# Minibinder variants against a Sphingomonas DUF3168 domain-containing protein

Target sequence: MSSPIAAAELGIFDALSAGVTLAPVFQDVPDGTTAPIVILAELSGDPIGGKGSRSLRLSLTVTTEVWQEQRQPILDLQEEVRVAIDGRKLLVDGYEVTMISAGSEARQVGPAQYFGTSTFDGFVTPA

Starting binder: MEEIELSPAQRAAFNQVYKALVRSAGLDLPEPRSPAEGLELMERAPPRGYRTLRYMVRTFQRR

Modelled complex:
């Protein structure tokens, strides 16, 4: 049986990859990769429940970047990220993963460059 | 030694991700005085997200 955090990683990555059409999604980004891009930047979990429980409370940070002069493209990309996982029940490797959007921010970081963060809180439990 | 010069907006984005990594990975690191210091502090025992931080710096500095 895989670890709950590993199952959550796989489930979230697969859901993002399936739902996001405006950019590739990476867990580990190759050198030289260009925008637009979505990165599963960090996923962490804290134990919940009694002794021997395999359930975790999860925190997820997803980053986004586009190379455009307008703001709308990064907002569209962030919405695809949100829709791909927000409020969905993801079943993977005998676990159920649920993530809820906790907010997003987007910021112009150059003349033709926007960078965003999206955060989610959730949990993974044995299914 | 790499020189990393980020605009105020780029620096804010860097700091936001840096803080998120420190918090989520449970690191005991101070707030960096510069992007270069931040990367140096994390390089000794880098969390998974360290590569994301380096990637964003590289894209911020492209021409």
């Amino acid at each position: 049986m895989s670890s709950p955090i590993a199952a959550a990683e796989l489930g979230i990555f697969d859901a993002l990859s399936a739902g996001v059409t405006l950019a590739p999604v990476f867990q580990d980004v190759p050198d030289g990769t260009t925008a637009p891009i979505v990165i599963l930047a960090e996923l962490s979990g804290d134990p919940i429940g009694g002794k021997g429980s395999r359930s975790l409370r999860l925190s997820l940070t997803v980053t986004t970047e586009v190379w455009q002069e307008q703001r709308q493209p990064i907002l569209d990309l962030q919405e695809e990220v949100r829709v791909a996982i927000d409020g969905r029940k993801l079943l993977v490797d005998g676990y159920e993963v649920t993530m809820i959007s906790a907010g997003s921010e987007a910021r112009q970081v150059g003349p033709a460059q926007y960078f965003g963060t999206s955060t989610f809180d959730g949990f993974v439990t044995p299914a | 030694m790499e020189e990393i010069e980020l605009s105020p907006a780029q620096r804010a984005a860097f700091n936001q991700v840096y803080k998120a990594l420190v918090r989520s990975a449970g690191l005991d690191l101070p707030e960096p005085r510069s992007p270069a210091e931040g990367l140096e502090l994390m390089e000794r025992a880098p969390p998974r997200g360290y590569r994301t931080l380096r990637y964003m710096v590289r894209t911020f500095q492209r021409r």

The structures and binding effects described here are all computational predictions, not measurements.

## Helices 1 and 3 near target F115 and R107

Mutating the starting binder from A to L at position 13 is predicted to weaken binding sharply. A13, in helix 1, rests against target F115, whereas the leucine variant has no reliable placement on the target. The larger side chain probably lacks room.

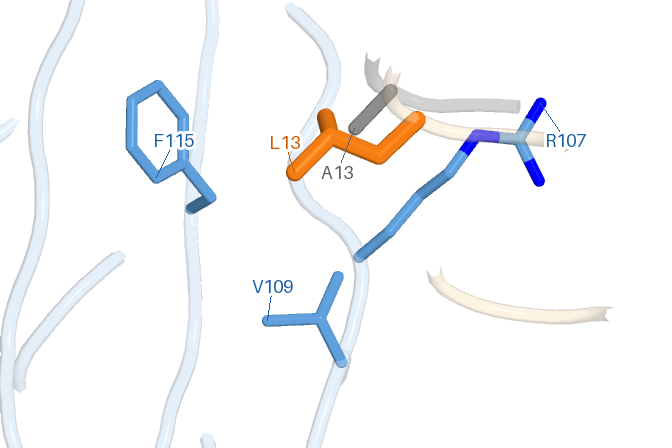
A to L at binder position 13 near target R107, V109 and F115, with the old side chain gray, the new one orange and target residues blue. These views use one predicted model apiece and draw its polar contacts as dashes; the text follows the consensus of the predictions, so the two can differ.

Combining A to L at position 13 with L to F at position 21 also weakens predicted binding sharply. L21, further along helix 1, originally lies against target E42. The docking is again uncertain, but L13 does that alone, so F21 cannot be judged.

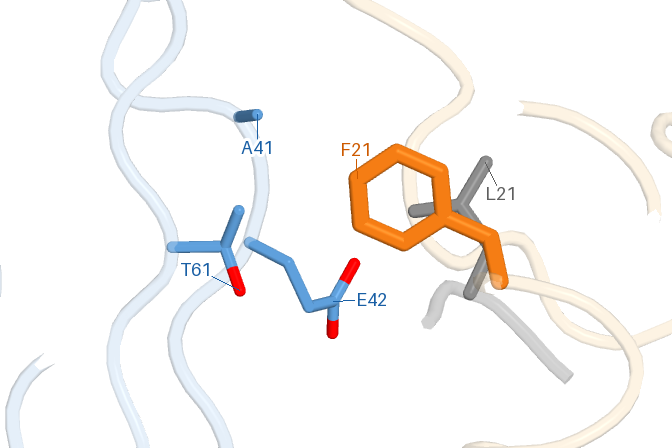
L to F at position 21, near target A41, E42 and T61.

M to Y at position 56, in helix 3, is predicted to weaken binding. The flexible methionine leans on target F115, and a rigid ring may fit that space poorly. No dependable complex emerges.

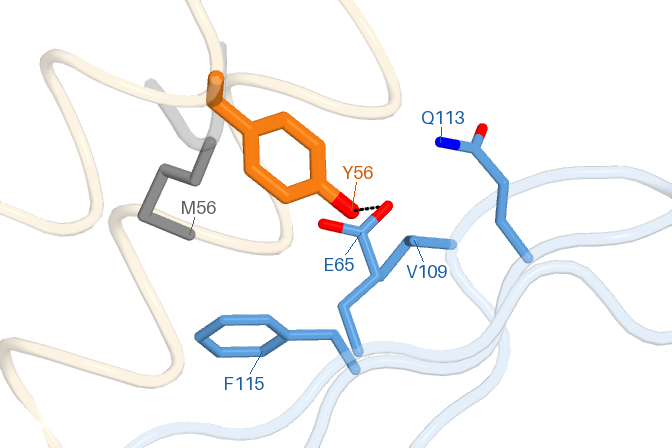
M to Y at position 56, near target E65, V109, Q113 and F115.

With V to R at position 17 and G to Y at position 49, predicted binding weakens. Originally, V17 touches target F115 and the G49 backbone hydrogen-bonds to target E42. The variant's placement is uncertain; either the new charge or the added bulk could be responsible.

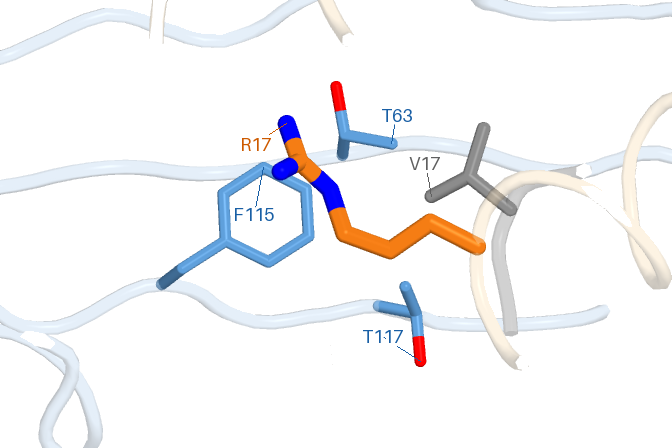
V to R at position 17, overlaid on the earlier pose near target T63, F115 and T117.

A to L at position 12 leaves predicted binding essentially unchanged. Both side chains lie against target R107, suggesting spare room but little reward for filling it. The starting design remains the current lead.

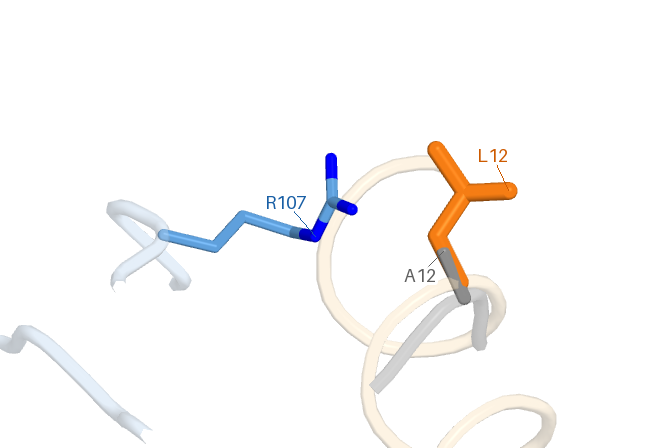
A to L at position 12, beside target R107.

## Along helix 3

Changing R to F at position 48 is predicted to weaken binding. The arginine forms a salt bridge with target E9 and a hydrogen bond to the target's L40 backbone. Phenylalanine's side chain can do neither, which may be why the variant has no well-defined docking.

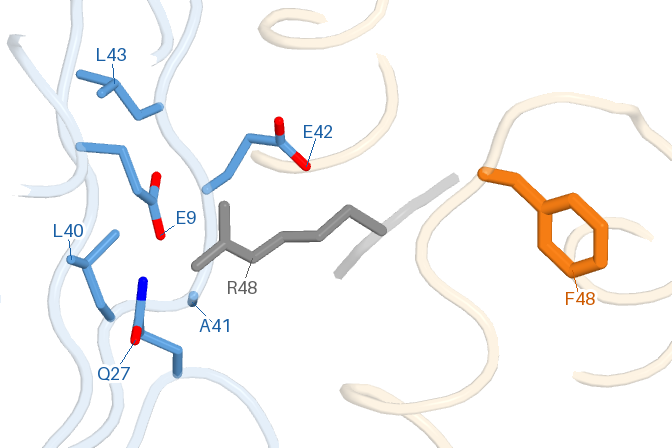
R to F at position 48, overlaid on the earlier pose near target E9, Q27 and L40 to L43.

F to V at position 60 is predicted to strengthen binding greatly. Phenylalanine touches target V109 and F115, while valine keeps only V109. Elsewhere, binder A13 gains contact with target R107, binder V17 and A20 reach target T117, and binder L21 leaves target E42. Removing the ring plausibly lets helix 1 settle better on the target's strands. This variant becomes the current lead.

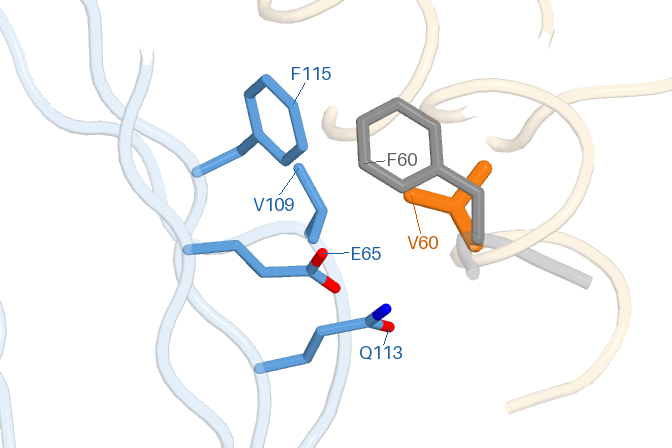
F to V at position 60, near target E65, V109, Q113 and F115.

Together, R to Y at position 51 and T to I at position 52 strengthen predicted binding. Position 51 gives up its salt bridge with target D28 and makes no persistent contact here. Position 52 keeps target I39 and A41, nonpolar partners suited to isoleucine, but leaves T63.

Binder Y55 gains contact with target F115 while losing its hydrogen bond to the target's T33 backbone. Binder T59 gains a hydrogen bond to target Q113, and binder R48 stops resting on target L40. Neither mutation can be credited alone, and both join the current lead.

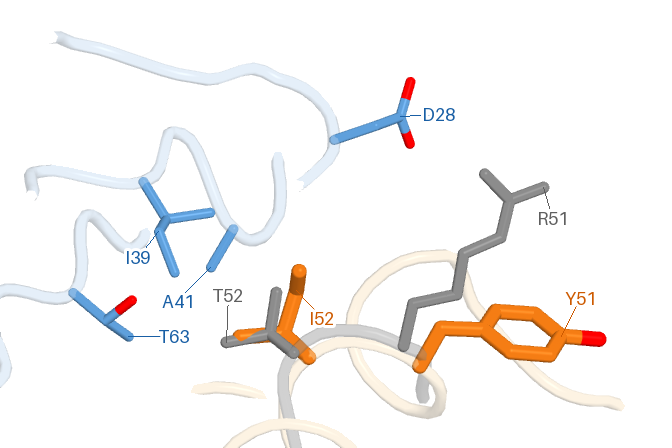
R to Y at position 51 and T to I at position 52, near target D28, I39, A41 and T63.

## Along helix 1

A variant with Q to K at position 16 and L to Q at position 21 is predicted to weaken binding substantially. In the current lead, Q16 hydrogen-bonds to target E105, and L21 lies against target A41 and T61. The variant finds no clear placement, and the cause could be the altered hydrogen bonding, the lost nonpolar side chain or both.

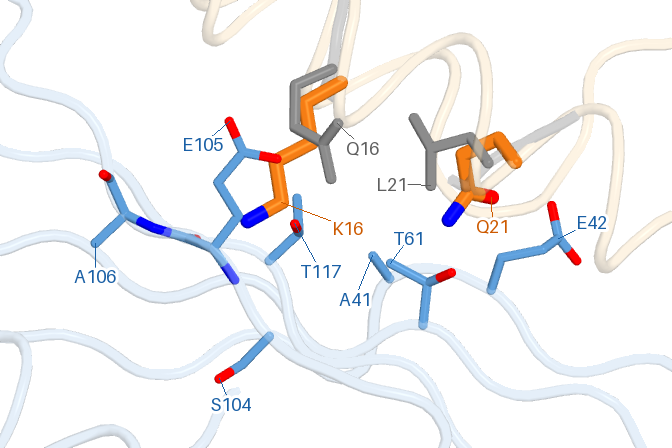
Q to K at position 16 and L to Q at position 21, overlaid on the earlier pose near target A41, E42, T61, E105 and T117.

Predicted binding also weakens steeply with A to R at position 12 plus Q to R at position 16. A12 touches target R107 and Q16 bonds to target E105, but the variant's docking is unresolved. Arginine might seem a good partner for E105, yet added positive charge near R107 could be repelled. The two effects cannot be separated.

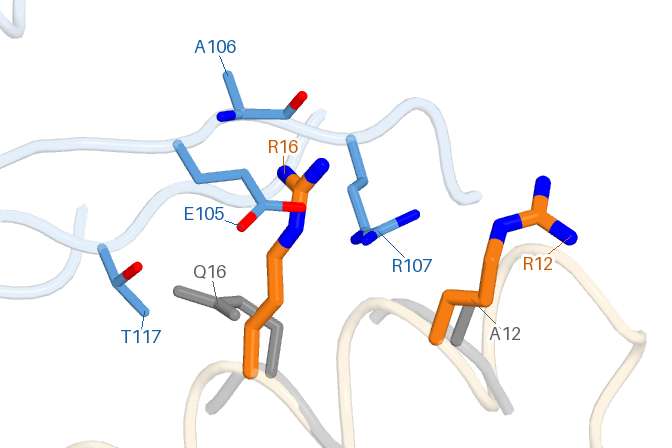
A to R at position 12 and Q to R at position 16, overlaid on the earlier pose near target E105, A106, R107 and T117.

A to K at position 25 is predicted to weaken binding severely, leaving no trustworthy complex. The alanine sits against target E42, so limited space may matter more than the opposite charge lysine offers.

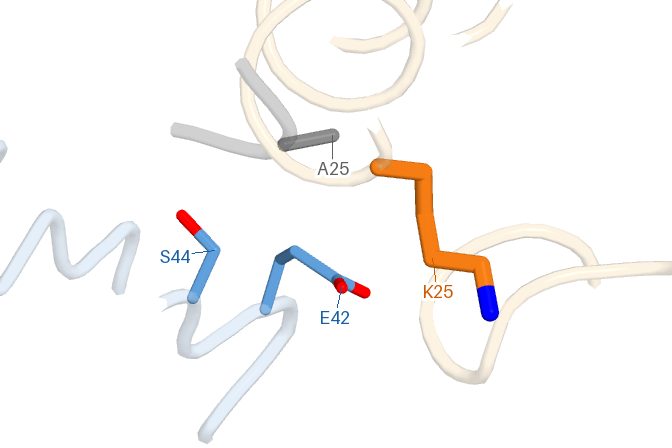
A to K at position 25, near target E42 and S44.

For A to S at position 20, the prediction is much weaker binding. The backbone hydrogen bond to target T61 survives, while packing shifts from target T117 to T61. Binder Q16 gains a hydrogen bond to target R107, and binder R48 loses contact with target A41. These modest shifts do not explain so large an effect.

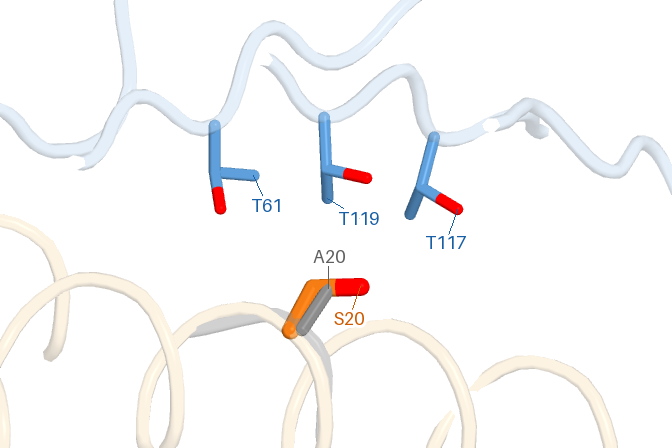
A to S at position 20, near target T61, T117 and T119.

## The binder's tail and both contact helices

R to S at position 63, the binder's C-terminus, is predicted to weaken binding heavily. Arginine's long side chain lies on target W67 and Q113, while serine, probably too short, makes no lasting contact. Hydrogen bonds from binder G49 to target E42 and from binder T59 to target Q113 also disappear.

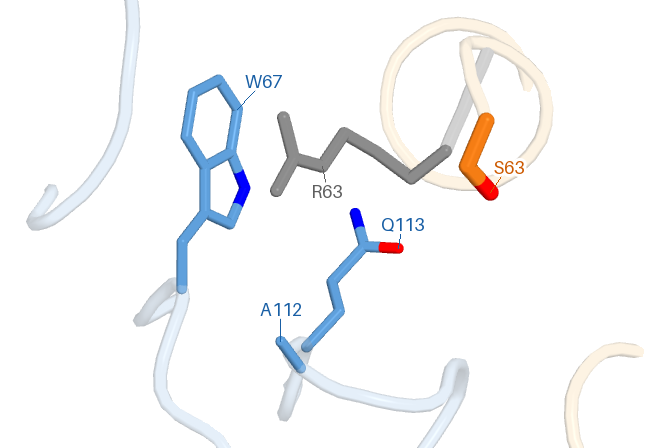
R to S at position 63, near target W67, A112 and Q113.

Replacing Y with V at position 55 weakens predicted binding drastically. This helix 3 tyrosine covers target V29, I37, I39 and F115 and hydrogen-bonds to target E65. Valine is nonpolar but lacks both the reach and the hydroxyl, a likely reason the docking becomes uncertain.

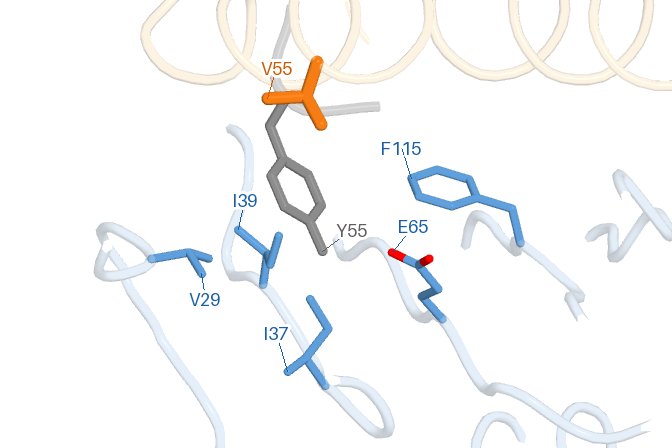
Y to V at position 55, near target V29, I37, I39, E65 and F115.

S to E at position 24, in helix 1, is also predicted to weaken binding greatly. The serine nestles against target E42, S59 and L60, hydrogen-bonding to T61 and the L60 backbone. The glutamate variant has no reliable placement, perhaps because it forces a larger, negative group next to E42.

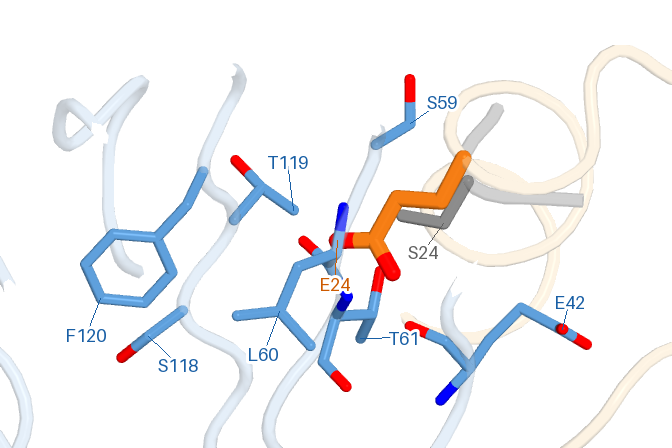
S to E at position 24, overlaid on the earlier pose near target E42, S59 to T61 and S118 to F120.

Much weaker binding is predicted for M to Q at position 56, again without a convincing complex. Glutamine resembles methionine in length but presents a polar amide to target F115. Taken with the tyrosine result, this suggests a need for a flexible, nonpolar side chain. The current lead is unchanged.

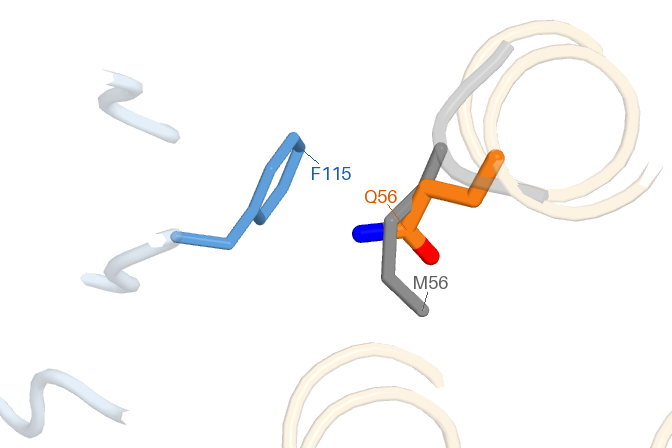
M to Q at position 56, overlaid on the earlier pose beside target F115.

## Helix 3 and the loop before it

P to S at position 46 is predicted to strengthen binding. The loop proline has no regular target partner, whereas serine hydrogen-bonds to target E42, plausibly explaining the gain. Binder Q16 moves its hydrogen bond from target E105's side chain to its backbone and engages target R107, while binder L21 leaves target A41 and T61. This variant becomes the current lead.

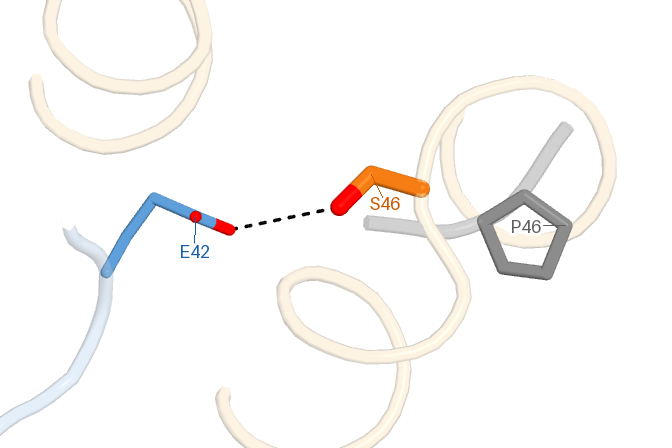
P to S at position 46, beside target E42.

Y to S at position 55 causes a large predicted weakening of binding. Tyrosine's contacts with target V29, I39, F115 and E65 vanish. Binder Y51 also loses target D28, which it touches in the current lead, and binder T59 loses hydrogen bonds to target E65 and Q113. As with valine, a small residue apparently cannot span this patch.

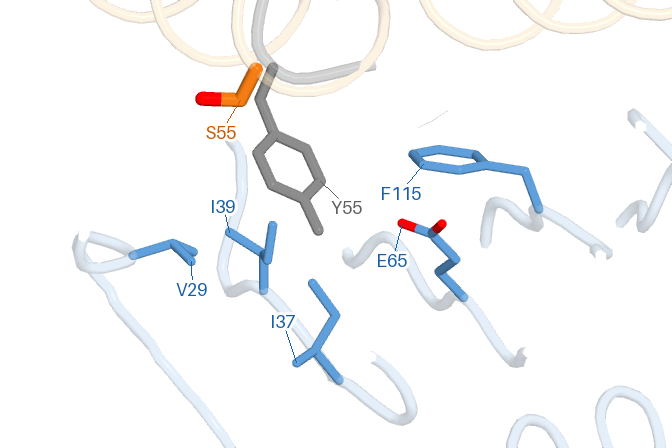
Y to S at position 55, near target V29, I37, I39, E65 and F115.

R to L at position 48 is predicted to weaken binding sharply. Here the arginine forms a salt bridge with target D28 and hydrogen-bonds to the backbones of target Q27, L40 and A41, whereas leucine only grazes A41 and E42. Binder I52 and Y55 gain contact with target I39 and I37, respectively, but binder Q16 and Y51 lose packing. Like phenylalanine, leucine seems unable to replace this polar network.

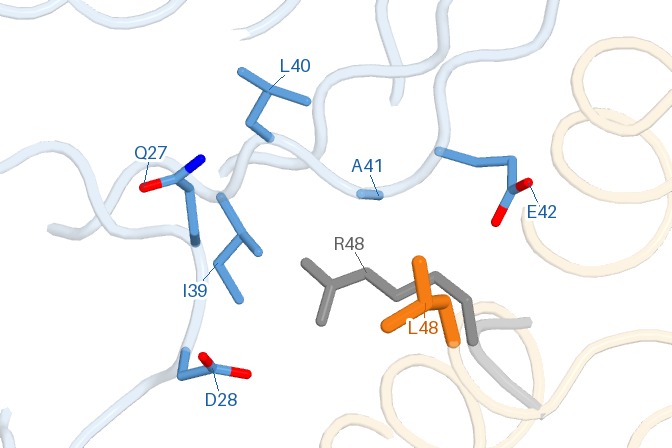
R to L at position 48, near target Q27, D28 and I39 to E42.

## The whole interface

The best design overall carries P to S at position 46, R to Y at 51, T to I at 52 and F to V at 60. Its interface is confidently modelled, and its predicted binding is much stronger than the starting binder's.

Final binder: MEEIELSPAQRAAFNQVYKALVRSAGLDLPEPRSPAEGLELMERASPRGYYILRYMVRTVQRR

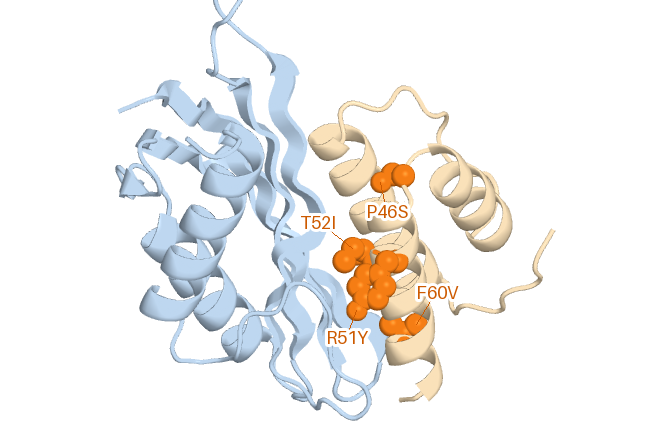
The final complex, with the target pale blue, the binder pale orange and side chains that differ from the start as orange spheres.

The predictions favor a nonpolar center with polar anchors around it. In helix 3, that means tyrosine at 55 spanning target V29, I39, F115 and E65, flexible methionine at 56 on F115, and compact valine at 60 on V109. Y51 and I52 are favored as a pair. Around these, the predictions prefer arginine at 48 for target D28 and nearby backbone, serine at 46 for target E42, and arginine at 63 on target W67.

Helix 1 fares best with small residues against the target's strands: alanine at 13, 20 and 25, and serine at 24. Q16 bonds to target E105, R107 and T117, though it is never mutated alone. The predictions discourage adding bulk or charge at the close-fitting helix 1 sites, shrinking positions 55 or 63, placing a ring or an amide at 56, and making position 48 nonpolar.